The starting design is a helical minibinder of 68 residues, set against a polysaccharide biosynthesis domain-containing protein from a Rhodothermaceae bacterium.

Target sequence: MSRGIDVDFRKLVNSNPGNCSLREYQYIGELIDSLSPGNVLVFGLGNDSPYWMDINSGGRTLFLEDNAYWVQKVKSKNPGITVKEIEYTTKRRQWRRIIDRPDKLQLVLPKTVLDTFWDVIFIDAPRGNKGRFPGRMQSIFSASNLDCKHIIAHDCNRKVERVYFQKFIGQPTHVIDKLFHKVV

Starting binder sequence: MTDREKRLAFRKLYHEILLAFQKKEYNEEIKSKARQIKEIADAIEDPEVRKKQLDQWEFAKNELEANS

Modelled complex:
Amino acid sequence: MSRGIDVDFRKLVNSNPGNCSLREYQYIGELIDSLSPGNVLVFGLGNDSPYWMDINSGGRTLFLEDNAYWVQKVKSKNPGITVKEIEYTTKRRQWRRIIDRPDKLQLVLPKTVLDTFWDVIFIDAPRGNKGRFPGRMQSIFSASNLDCKHIIAHDCNRKVERVYFQKFIGQPTHVIDKLFHKVV
Amino acid sequence: MTDREKRLAFRKLYHEILLAFQKKEYNEEIKSKARQIKEIADAIEDPEVRKKQLDQWEFAKNELEANS
């Protein structure tokens, strides 16, 4: 499909300032559509989640989320959503100290996540804009060790995300605004 | 086994080793898994993948030595 998807992301962009740009949402949607129906893993759960499910209709879309409030909120609006709760155990300020500590970086992931080939992994969690937040060291590291074809990660303009992506996933194949994409 | 199958076997064992280290477990079962991932990594044909896996094994080996 060379013409792009017919999905309107403008409402999502307008109601969620500071999240993905229109270009980034369109790129993510086109990637998922090109592989749909497929296996899609998303680190993060939010207002964008129904968009990814709909684009991957007939496929398997699994969300990993640590915030019980967001799990409840999105599930109540989208009863067919598949989400697994996970725990992040780092703070972003630790990123230099733990980069060589895989034992501190590995998430405890559900067996089904470990045993699935993922057409697309989208890393959009956890929060990492302040030192007290978990940072994306664990999600980036853990995704790098999954069986997959495409990894996309948002907020890679931030030093920690960029350094971890480059170290564990590799040089991005494509960059769209703040989004890194690696074809594995 | 293909390189892909070897990579999957390695990842499963390495994941188990890392989770054990999180629990401060350094017993003979974990040491056996570390030996298994070394054998798998040595058999990887792609040199970039083999190097990455041997580096991962080296971390596990050093951690076990430091805590045994």
């Amino acid at each position: 499909m060379s013409r792009g998807i017919d999905v309107d992301f403008r409402k999502l962009v307008n109601s969620n300032p500071g999240n993905c740009s229109l270009r980034e949402y369109q790129y993510i949607g086109e990637l998922i559509d090109s592989l749909s129906p497929g296996n899609v893993l998303v680190f993060g759960l939010g207002n964008d989640s129904p968009y990814w499910m709909d684009i991957n209709s007939g496929g398997r879309t699994l969300f990993l989320e640590d915030n019980a409030y967001w799990v409840q909120k999105v599930k109540s609006k989208n009863p067919g959503i598949t989400v697994k709760e996970i725990e992040y155990t780092t703070k972003r300020r630790q990123w230099r100290r733990i980069i060589d500590r895989p034992d501190k970086l590995q998430l405890v992931l559900p067996k089904t996540v470990l045993d699935t080939f993922w057409d697309v992994i989208f890393i959009d969690a956890p929060r990492g804009n302040k030192g007290r937040f978990p940072g994306r060291m664990q999600s980036i590291f853990s995704a790098s060790n999954l069986d997959c074809k495409h990894i996309i990660a948002h907020d890679c303009n931030r030093k920690v995300e960029r350094v971890y992506f480059q170290k564990f996933i590799g040089q991005p194949t494509h960059v769209i605004d703040k989004l890194f994409h690696k074809v594995v | 086994m293909t390189d892909r199958e070897k990579r999957l076997a390695f990842r499963k064992l390495y994941h188990e080793i890392l989770l054990a280290f999180q629990k401060k477990e350094y017993n003979e079962e974990i040491k056996s898994k570390a030996r298994q991932i070394k054998e798998i990594a040595d058999a990887i044909e792609d040199p970039e993948v083999r190097k990455k896996q041997l580096d991962q094994w080296e971390f596990a080996k050093n951690e076990l030595e430091a805590n045994s």

All structures and outcomes here are computed predictions, not laboratory measurements.

The binder's first helix makes most of the contacts. Its Arg4 and Arg11 form salt bridges with the target's Asp147, while its His15, Leu18 and Leu19 cover a surface that includes target residues Pro102, Val108, Leu114 and Phe141. From the third helix, binder Gln56 hydrogen-bonds to target Asn145, and binder Phe59 lies against target Arg101, Pro102 and Asp103. Every change below is made in the binder.

## Candidate 1: L19V + F59W

Tighter binding is computed for L19V + F59W. Val19 keeps leucine's contact with target Val108. Trp59 covers the same residues as phenylalanine, but its indole NH can also donate a hydrogen bond, and one forms to the backbone of target Asp100. Binder Lys12 gains a salt bridge with target Asp115. The credit cannot be divided between the changes, and both enter the running best.

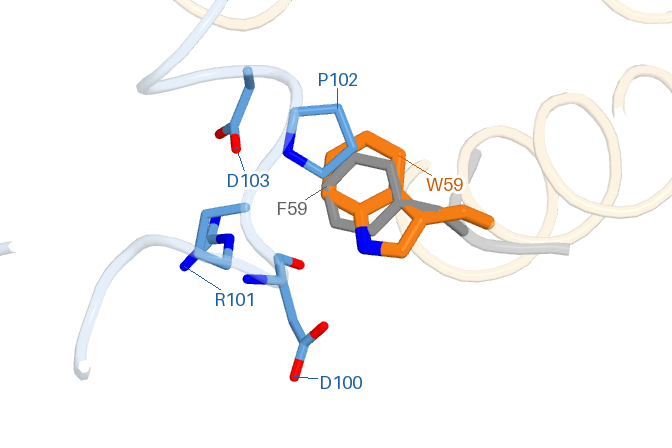
F59W beside target Asp100, Arg101, Pro102 and Asp103, with the old side chain in gray, the new in orange and target residues in blue. Here and below, any dashes link polar atoms that lie close in one sampled model; some don't hold up in repeat predictions, and the text doesn't count them.

## Candidate 2: W59A

It would seem that W59A leaves predicted affinity much lower. Alanine retains none of the ring's contacts with target residues 100 to 103. Binder Leu18 also loses target Asp103, and binder Glu63 its salt bridge with target Arg101. A large side chain probably holds this edge of the interface together, and Trp59 stays.

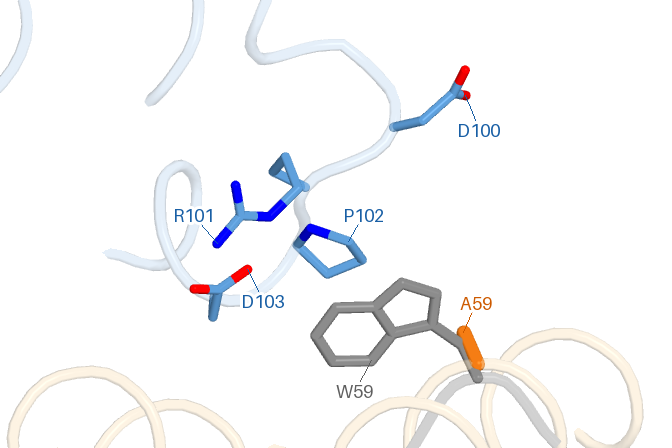
W59A beside target Asp100, Arg101, Pro102 and Asp103.

## Candidate 3: D55E

For D55E, predicted affinity shows no real departure from the running best. Neither acid makes a lasting contact with the target, so the extra methylene apparently adds nothing to the interface. Asp55 is kept.

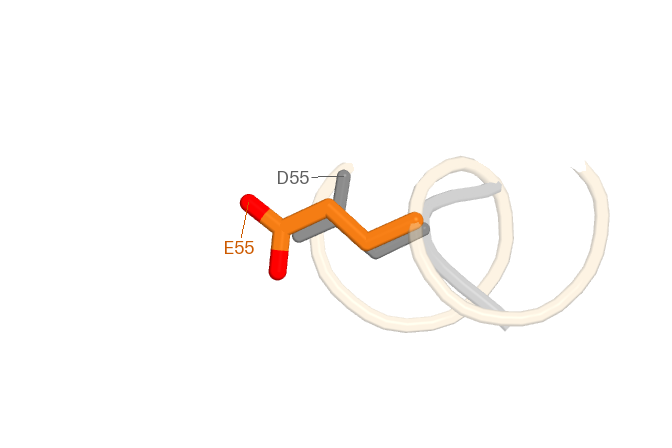
D55E, with no target residue near enough to draw.

## Candidate 4: Q56H

Q56H can be thought of as a downgrade to modelled binding. Glutamine hydrogen-bonds to target Asn145, whereas histidine finds no stable partner, perhaps because its shorter, stiffer side chain cannot reach the same spot. Binder Arg11 also loses target Leu146 and its salt bridge with Asp147, although binder Lys12 now packs against target Asp115. Gln56 remains.

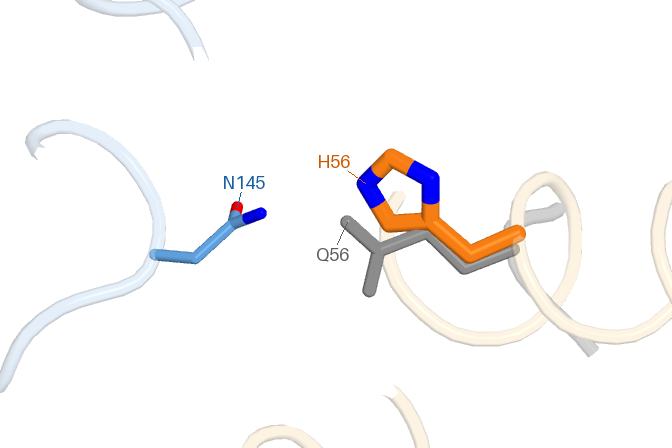
Q56H beside target Asn145.

## Candidate 5: D3E

The computation gives D3E tighter binding to the target. Position 3, at the start of the first helix, has no persistent target contact with either residue. Elsewhere, binder Arg11 gains a hydrogen bond to the backbone of target Leu114, and binder Lys52 gains one to target Asn145. Glutamate generally suits helices better than aspartate, but the contacts do not establish a cause. Glu3 joins the running best.

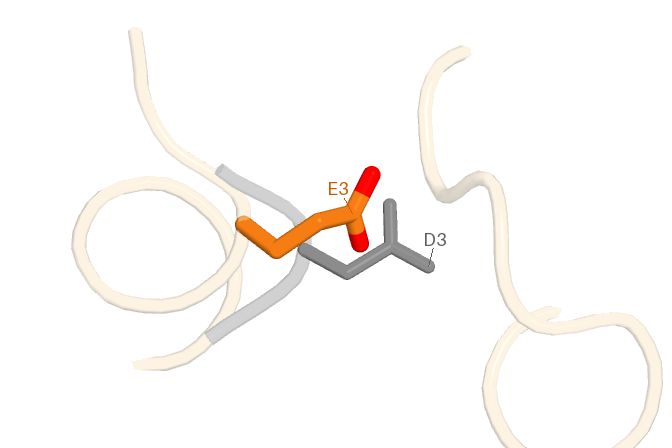
D3E, with no target residue within drawing range.

## Candidate 6: R7K

R7K appears to leave predicted affinity where it was. The positive charge is conserved, and in this background neither side chain engages the target consistently. The running best keeps Arg7.

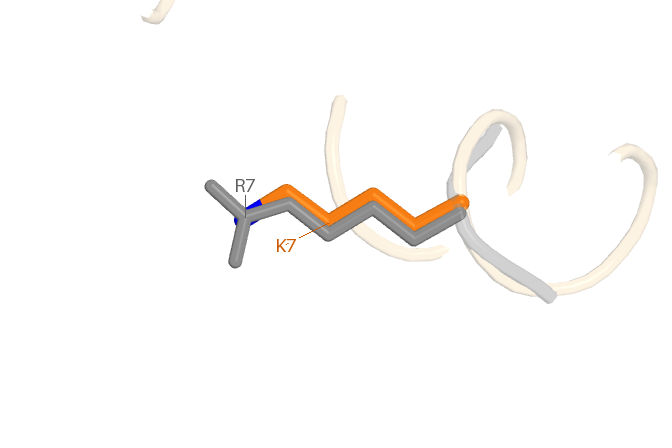
R7K, with no target residue close enough to show.

## Candidate 7: R11Q + V19R + E63K

R11Q + V19R + E63K brings a steep decline in predicted affinity from the running best. Gln11 touches only target Asn145, giving up Leu114, Leu146 and Asp147. Arg19 still meets target Val108 but brings a charge to that nonpolar side chain. Lys63 pairs with target Asp103 while facing the like charge of Arg101, reversing glutamate's arrangement.

Binder His15 also loses target Val108 and its backbone hydrogen bonds to Leu107 and Leu109. These central losses plausibly outweigh a few gains elsewhere, though no one change can be blamed. None is kept.

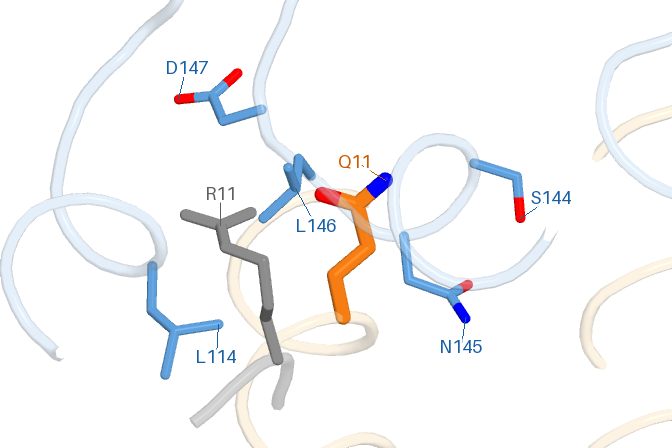
R11Q among target Leu114, Ser144, Asn145, Leu146 and Asp147.

## Candidate 8: L8H + K52L + W59F

L8H + K52L + W59F amounts to a downgrade in computed binding. His8 rests against target Asp115, which leucine only grazed. Leu52 cannot replace lysine's hydrogen bonds to target Asn145 and the Ser144 backbone, and Phe59 holds target Pro102 and Asp103 but loses Asp100 and Arg101. Binder Arg11 and His15 each lose a contact too. The missing hydrogen bonds may account for the decline, and the set is discarded.

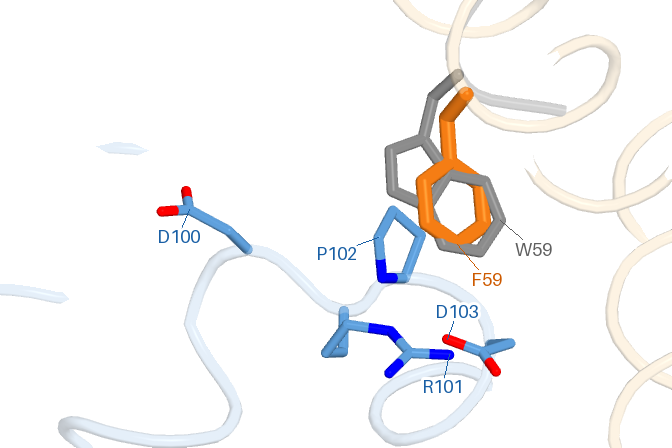
W59F beside target Asp100, Arg101, Pro102 and Asp103.

## Candidate 9: R4Y + R11M + E63Y

Essentially unaltered binding is computed for R4Y + R11M + E63Y. Tyr4 packs against target Asp147, and binder Arg7 takes over the salt bridge. Met11 lies along target Leu114, Asn145 and Leu146, suggesting that nonpolar packing can stand in for arginine here. Tyr63 trades the salt bridge with target Arg101 for a hydrogen bond to Asp103. With a few contacts lost elsewhere, the effects seem to balance, and the running best stands.

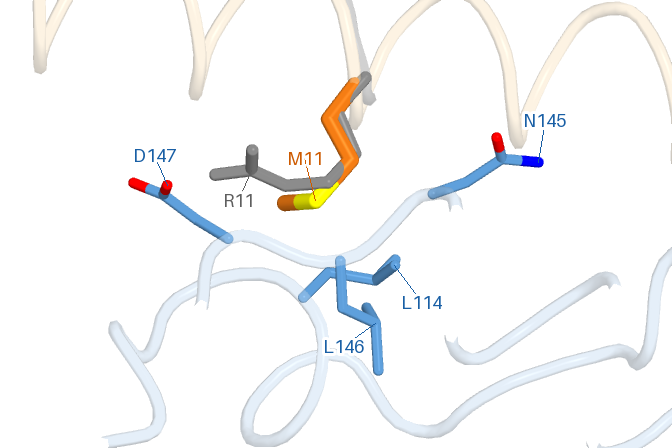
R11M among target Leu114, Asn145, Leu146 and Asp147.

## Candidate 10: K52Y + Q56S

It would seem that K52Y + Q56S lowers modelled affinity sharply. Tyr52 keeps a hydrogen bond to target Asn145 but loses the one to the Ser144 backbone. Ser56, probably too short, loses Asn145, and binder Arg11 and Trp59 each shed a contact. Together with Q56H, this suggests that glutamine's reach matters, though the tyrosine may share the blame. Both changes are dropped.

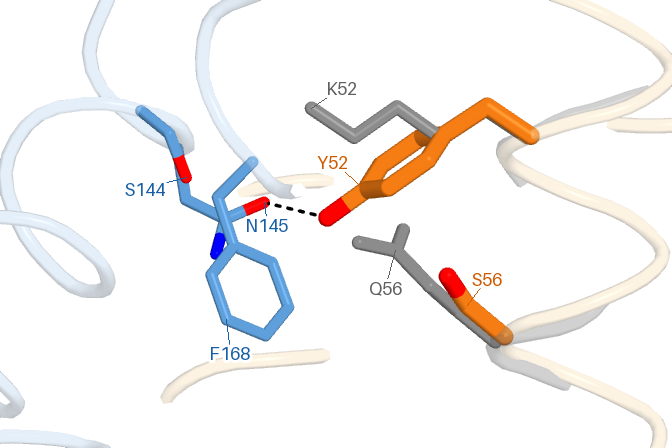
K52Y + Q56S near target Ser144, Asn145 and Phe168.

## Candidate 11: V19N + Q22H

With V19N + Q22H, predicted affinity falls far below that of the running best. Polar Asn19 only brushes target Val108, where valine packed. Gln22 hydrogen-bonded to the backbone at both Asp103 and Gln106 of the target, but His22 keeps only the first bond. Binder His15 loses target Val108, and binder Lys52 its bond to target Asn145. Weaker packing and lost hydrogen bonds may both contribute, and neither change survives.

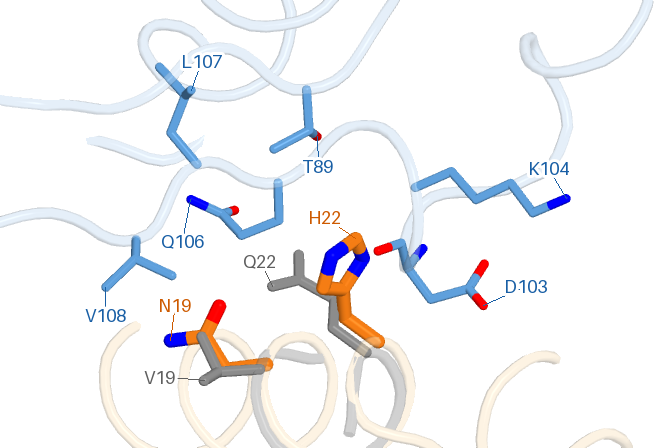
V19N + Q22H near target Asp103, Gln106, Leu107 and Val108.

## Candidate 12: R4K + R11K + V19I

R4K + R11K + V19I is best read as a downgrade to predicted binding. Lys4 loses the salt bridge with target Asp147. Lys11 touches target Asn145 and hydrogen-bonds to the Leu146 backbone, but no longer reaches Leu114 or Asp147. Ile19 still meets target Val108, while neighbouring binder His15 loses that contact and its bond to the target's Leu109 backbone. Conserving charge and hydrophobicity does not seem to conserve the fit, and the running best is unchanged.

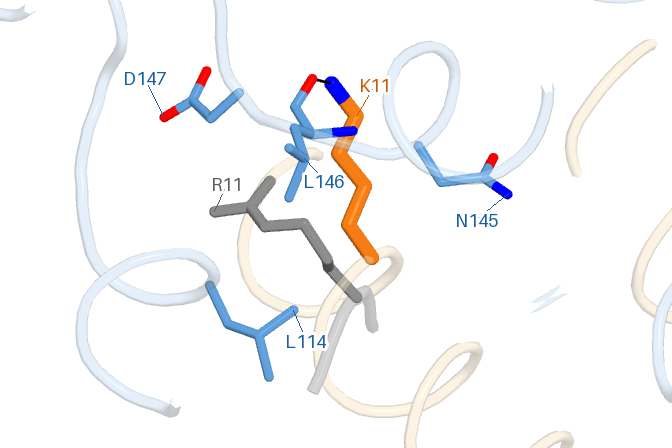
R11K among target Leu114, Asn145, Leu146 and Asp147.

## Candidate 13: R11V + K12F + E16A

Computed binding is tighter for R11V + K12F + E16A. Val11 gives up arginine's polar contacts and packs against target Leu114 and Leu146. Lys12 paired with target Asp115 but sat near the like charge of target Lys111, whereas Phe12 packs against Lys111 and Leu114. Position 16 stays out of contact. Binder Arg7 now forms a salt bridge with target Asp147, and binder Leu8 settles against target Asp115.

Burying the two target leucines and relieving repulsion probably outweigh the losses, which include binder Lys52's bond to target Asn145. The changes are not separated, and all three are carried forward.

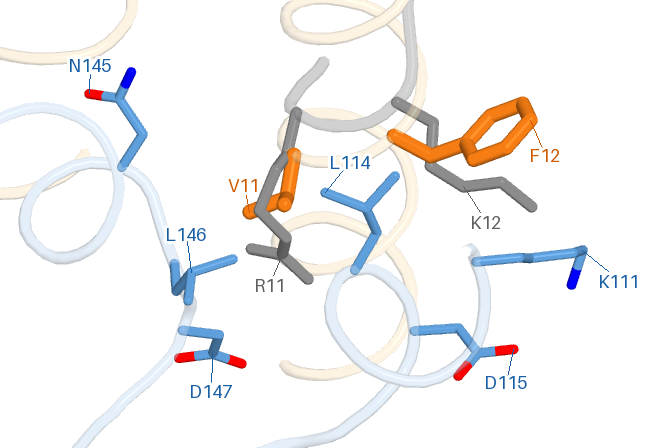
R11V + K12F near target Lys111, Leu114, Asp115, Leu146 and Asp147.

## Candidate 14: E39A + W59F

E39A + W59F seems to leave computed affinity about where it was. Position 39, on the second helix, is out of contact before and after. Trp59 by now touches only target Pro102 and Asp103, and phenylalanine covers both. Set beside W59A, this suggests that an aromatic ring matters more than the indole's hydrogen bond. Glu39 and Trp59 remain.

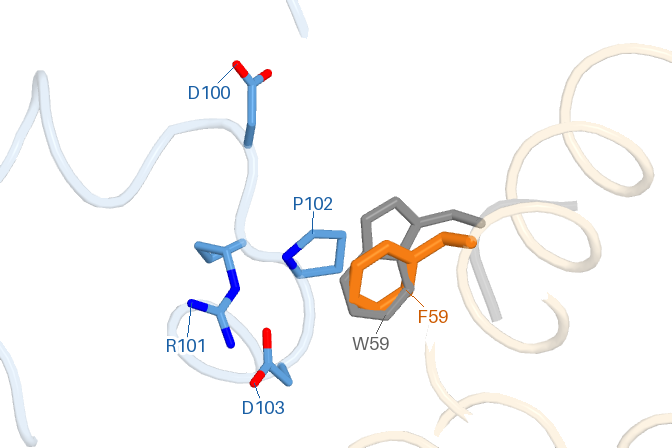
W59F near target Asp100, Arg101, Pro102 and Asp103.

## Candidate 15: F21I

For F21I, modelled affinity stays level with the running best. Ile21 packs against target Asp103, which phenylalanine scarcely reached, and binder Gln22 also settles against it. Binder Glu63, however, loses its salt bridge with target Arg101. These peripheral shifts may cancel, and Phe21 is retained.

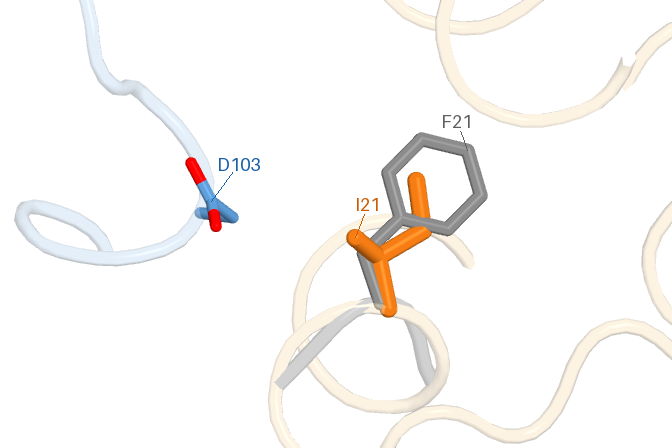
F21I beside target Asp103.

## Candidate 16: V11Y + V19T + Q22K

V11Y + V19T + Q22K counts as a downgrade to expected binding. Bulky Tyr11 meets target Asn145 instead of Leu114 and Leu146. Thr19, shaped like valine but more polar, barely reaches target Val108. Lys22 preserves both backbone hydrogen bonds and adds contact with Val108, while binder Glu63 loses its salt bridge. Lost nonpolar packing at positions 11 and 19 is a likely cause, and none of the changes is adopted.

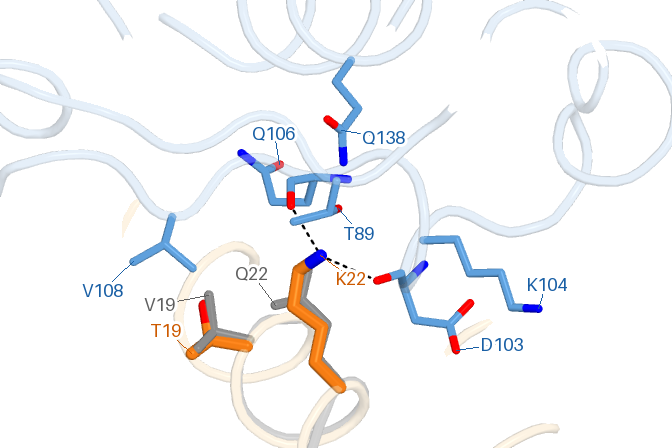
V19T + Q22K near target Asp103, Gln106 and Val108.

## Candidate 17: R4A + R7N

The computation finds binding largely unaltered by R4A + R7N. Both salt bridges with target Asp147 disappear, as do binder contacts with target Phe117 and Thr116. The contacts do not explain why this costs so little, although exposed salt bridges often contribute only weakly. Both arginines stay.

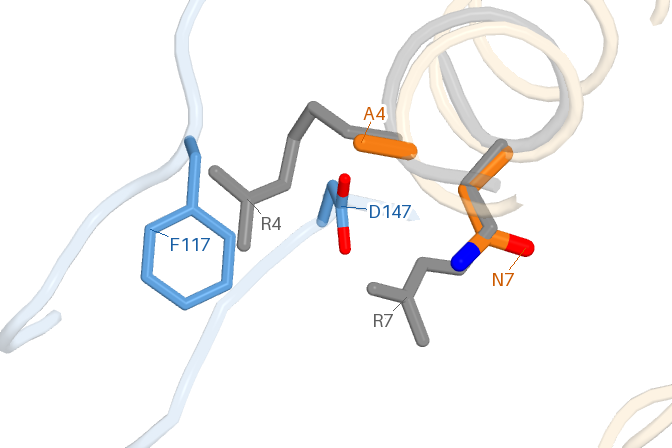
R4A + R7N near target Phe117 and Asp147.

## What the target wants

The best design overall is candidate 13, which carries D3E + R11V + K12F + E16A + L19V + F59W. Its interface is modelled with confidence, and it is predicted to bind far better than the starting design.

Final binder sequence: MTEREKRLAFVFLYHAILVAFQKKEYNEEIKSKARQIKEIADAIEDPEVRKKQLDQWEWAKNELEANS

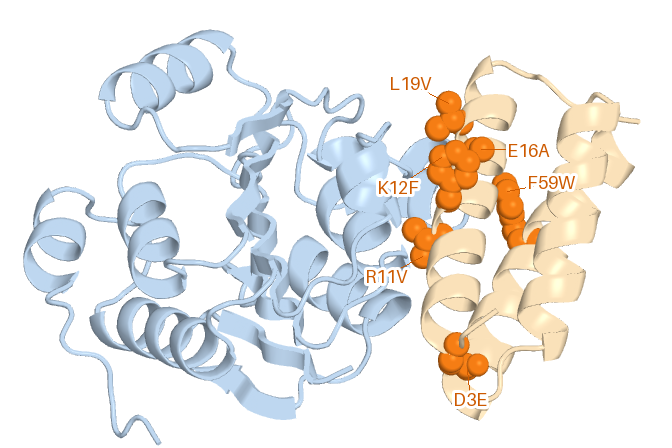
The whole final complex, with the target in pale blue, the binder in pale orange and side chains that differ from the start as orange spheres.

The predictions favor a largely nonpolar face on the binder's first helix: Val11 and Phe12 over target Leu114, Leu146 and Lys111, and Val19 against target Val108. Binder Leu18 covers target Pro102 and Phe141, and binder His15 bonds to the target backbone at Leu107 and Leu109, though neither is varied here. Binder position 59 needs an aromatic ring over target Pro102 and Asp103, with tryptophan or phenylalanine both serving.

Around this core, the predictions favor long hydrogen-bond donors on the binder: Gln22 for the target backbone at Asp103 and Gln106, Lys52 for the Ser144 backbone, and Gln56 for Asn145. Glu3 is favored without a direct contact, while the salt bridges to target Asp147 appear dispensable in the final design.

The clearest changes to avoid are alanine at binder position 59 and histidine at 56. On the weaker evidence of combined changes, the predictions also disfavor polar or charged residues at 19, glutamine, lysine or tyrosine at 11, and replacements that break the backbone hydrogen bonds made from 22 and 52.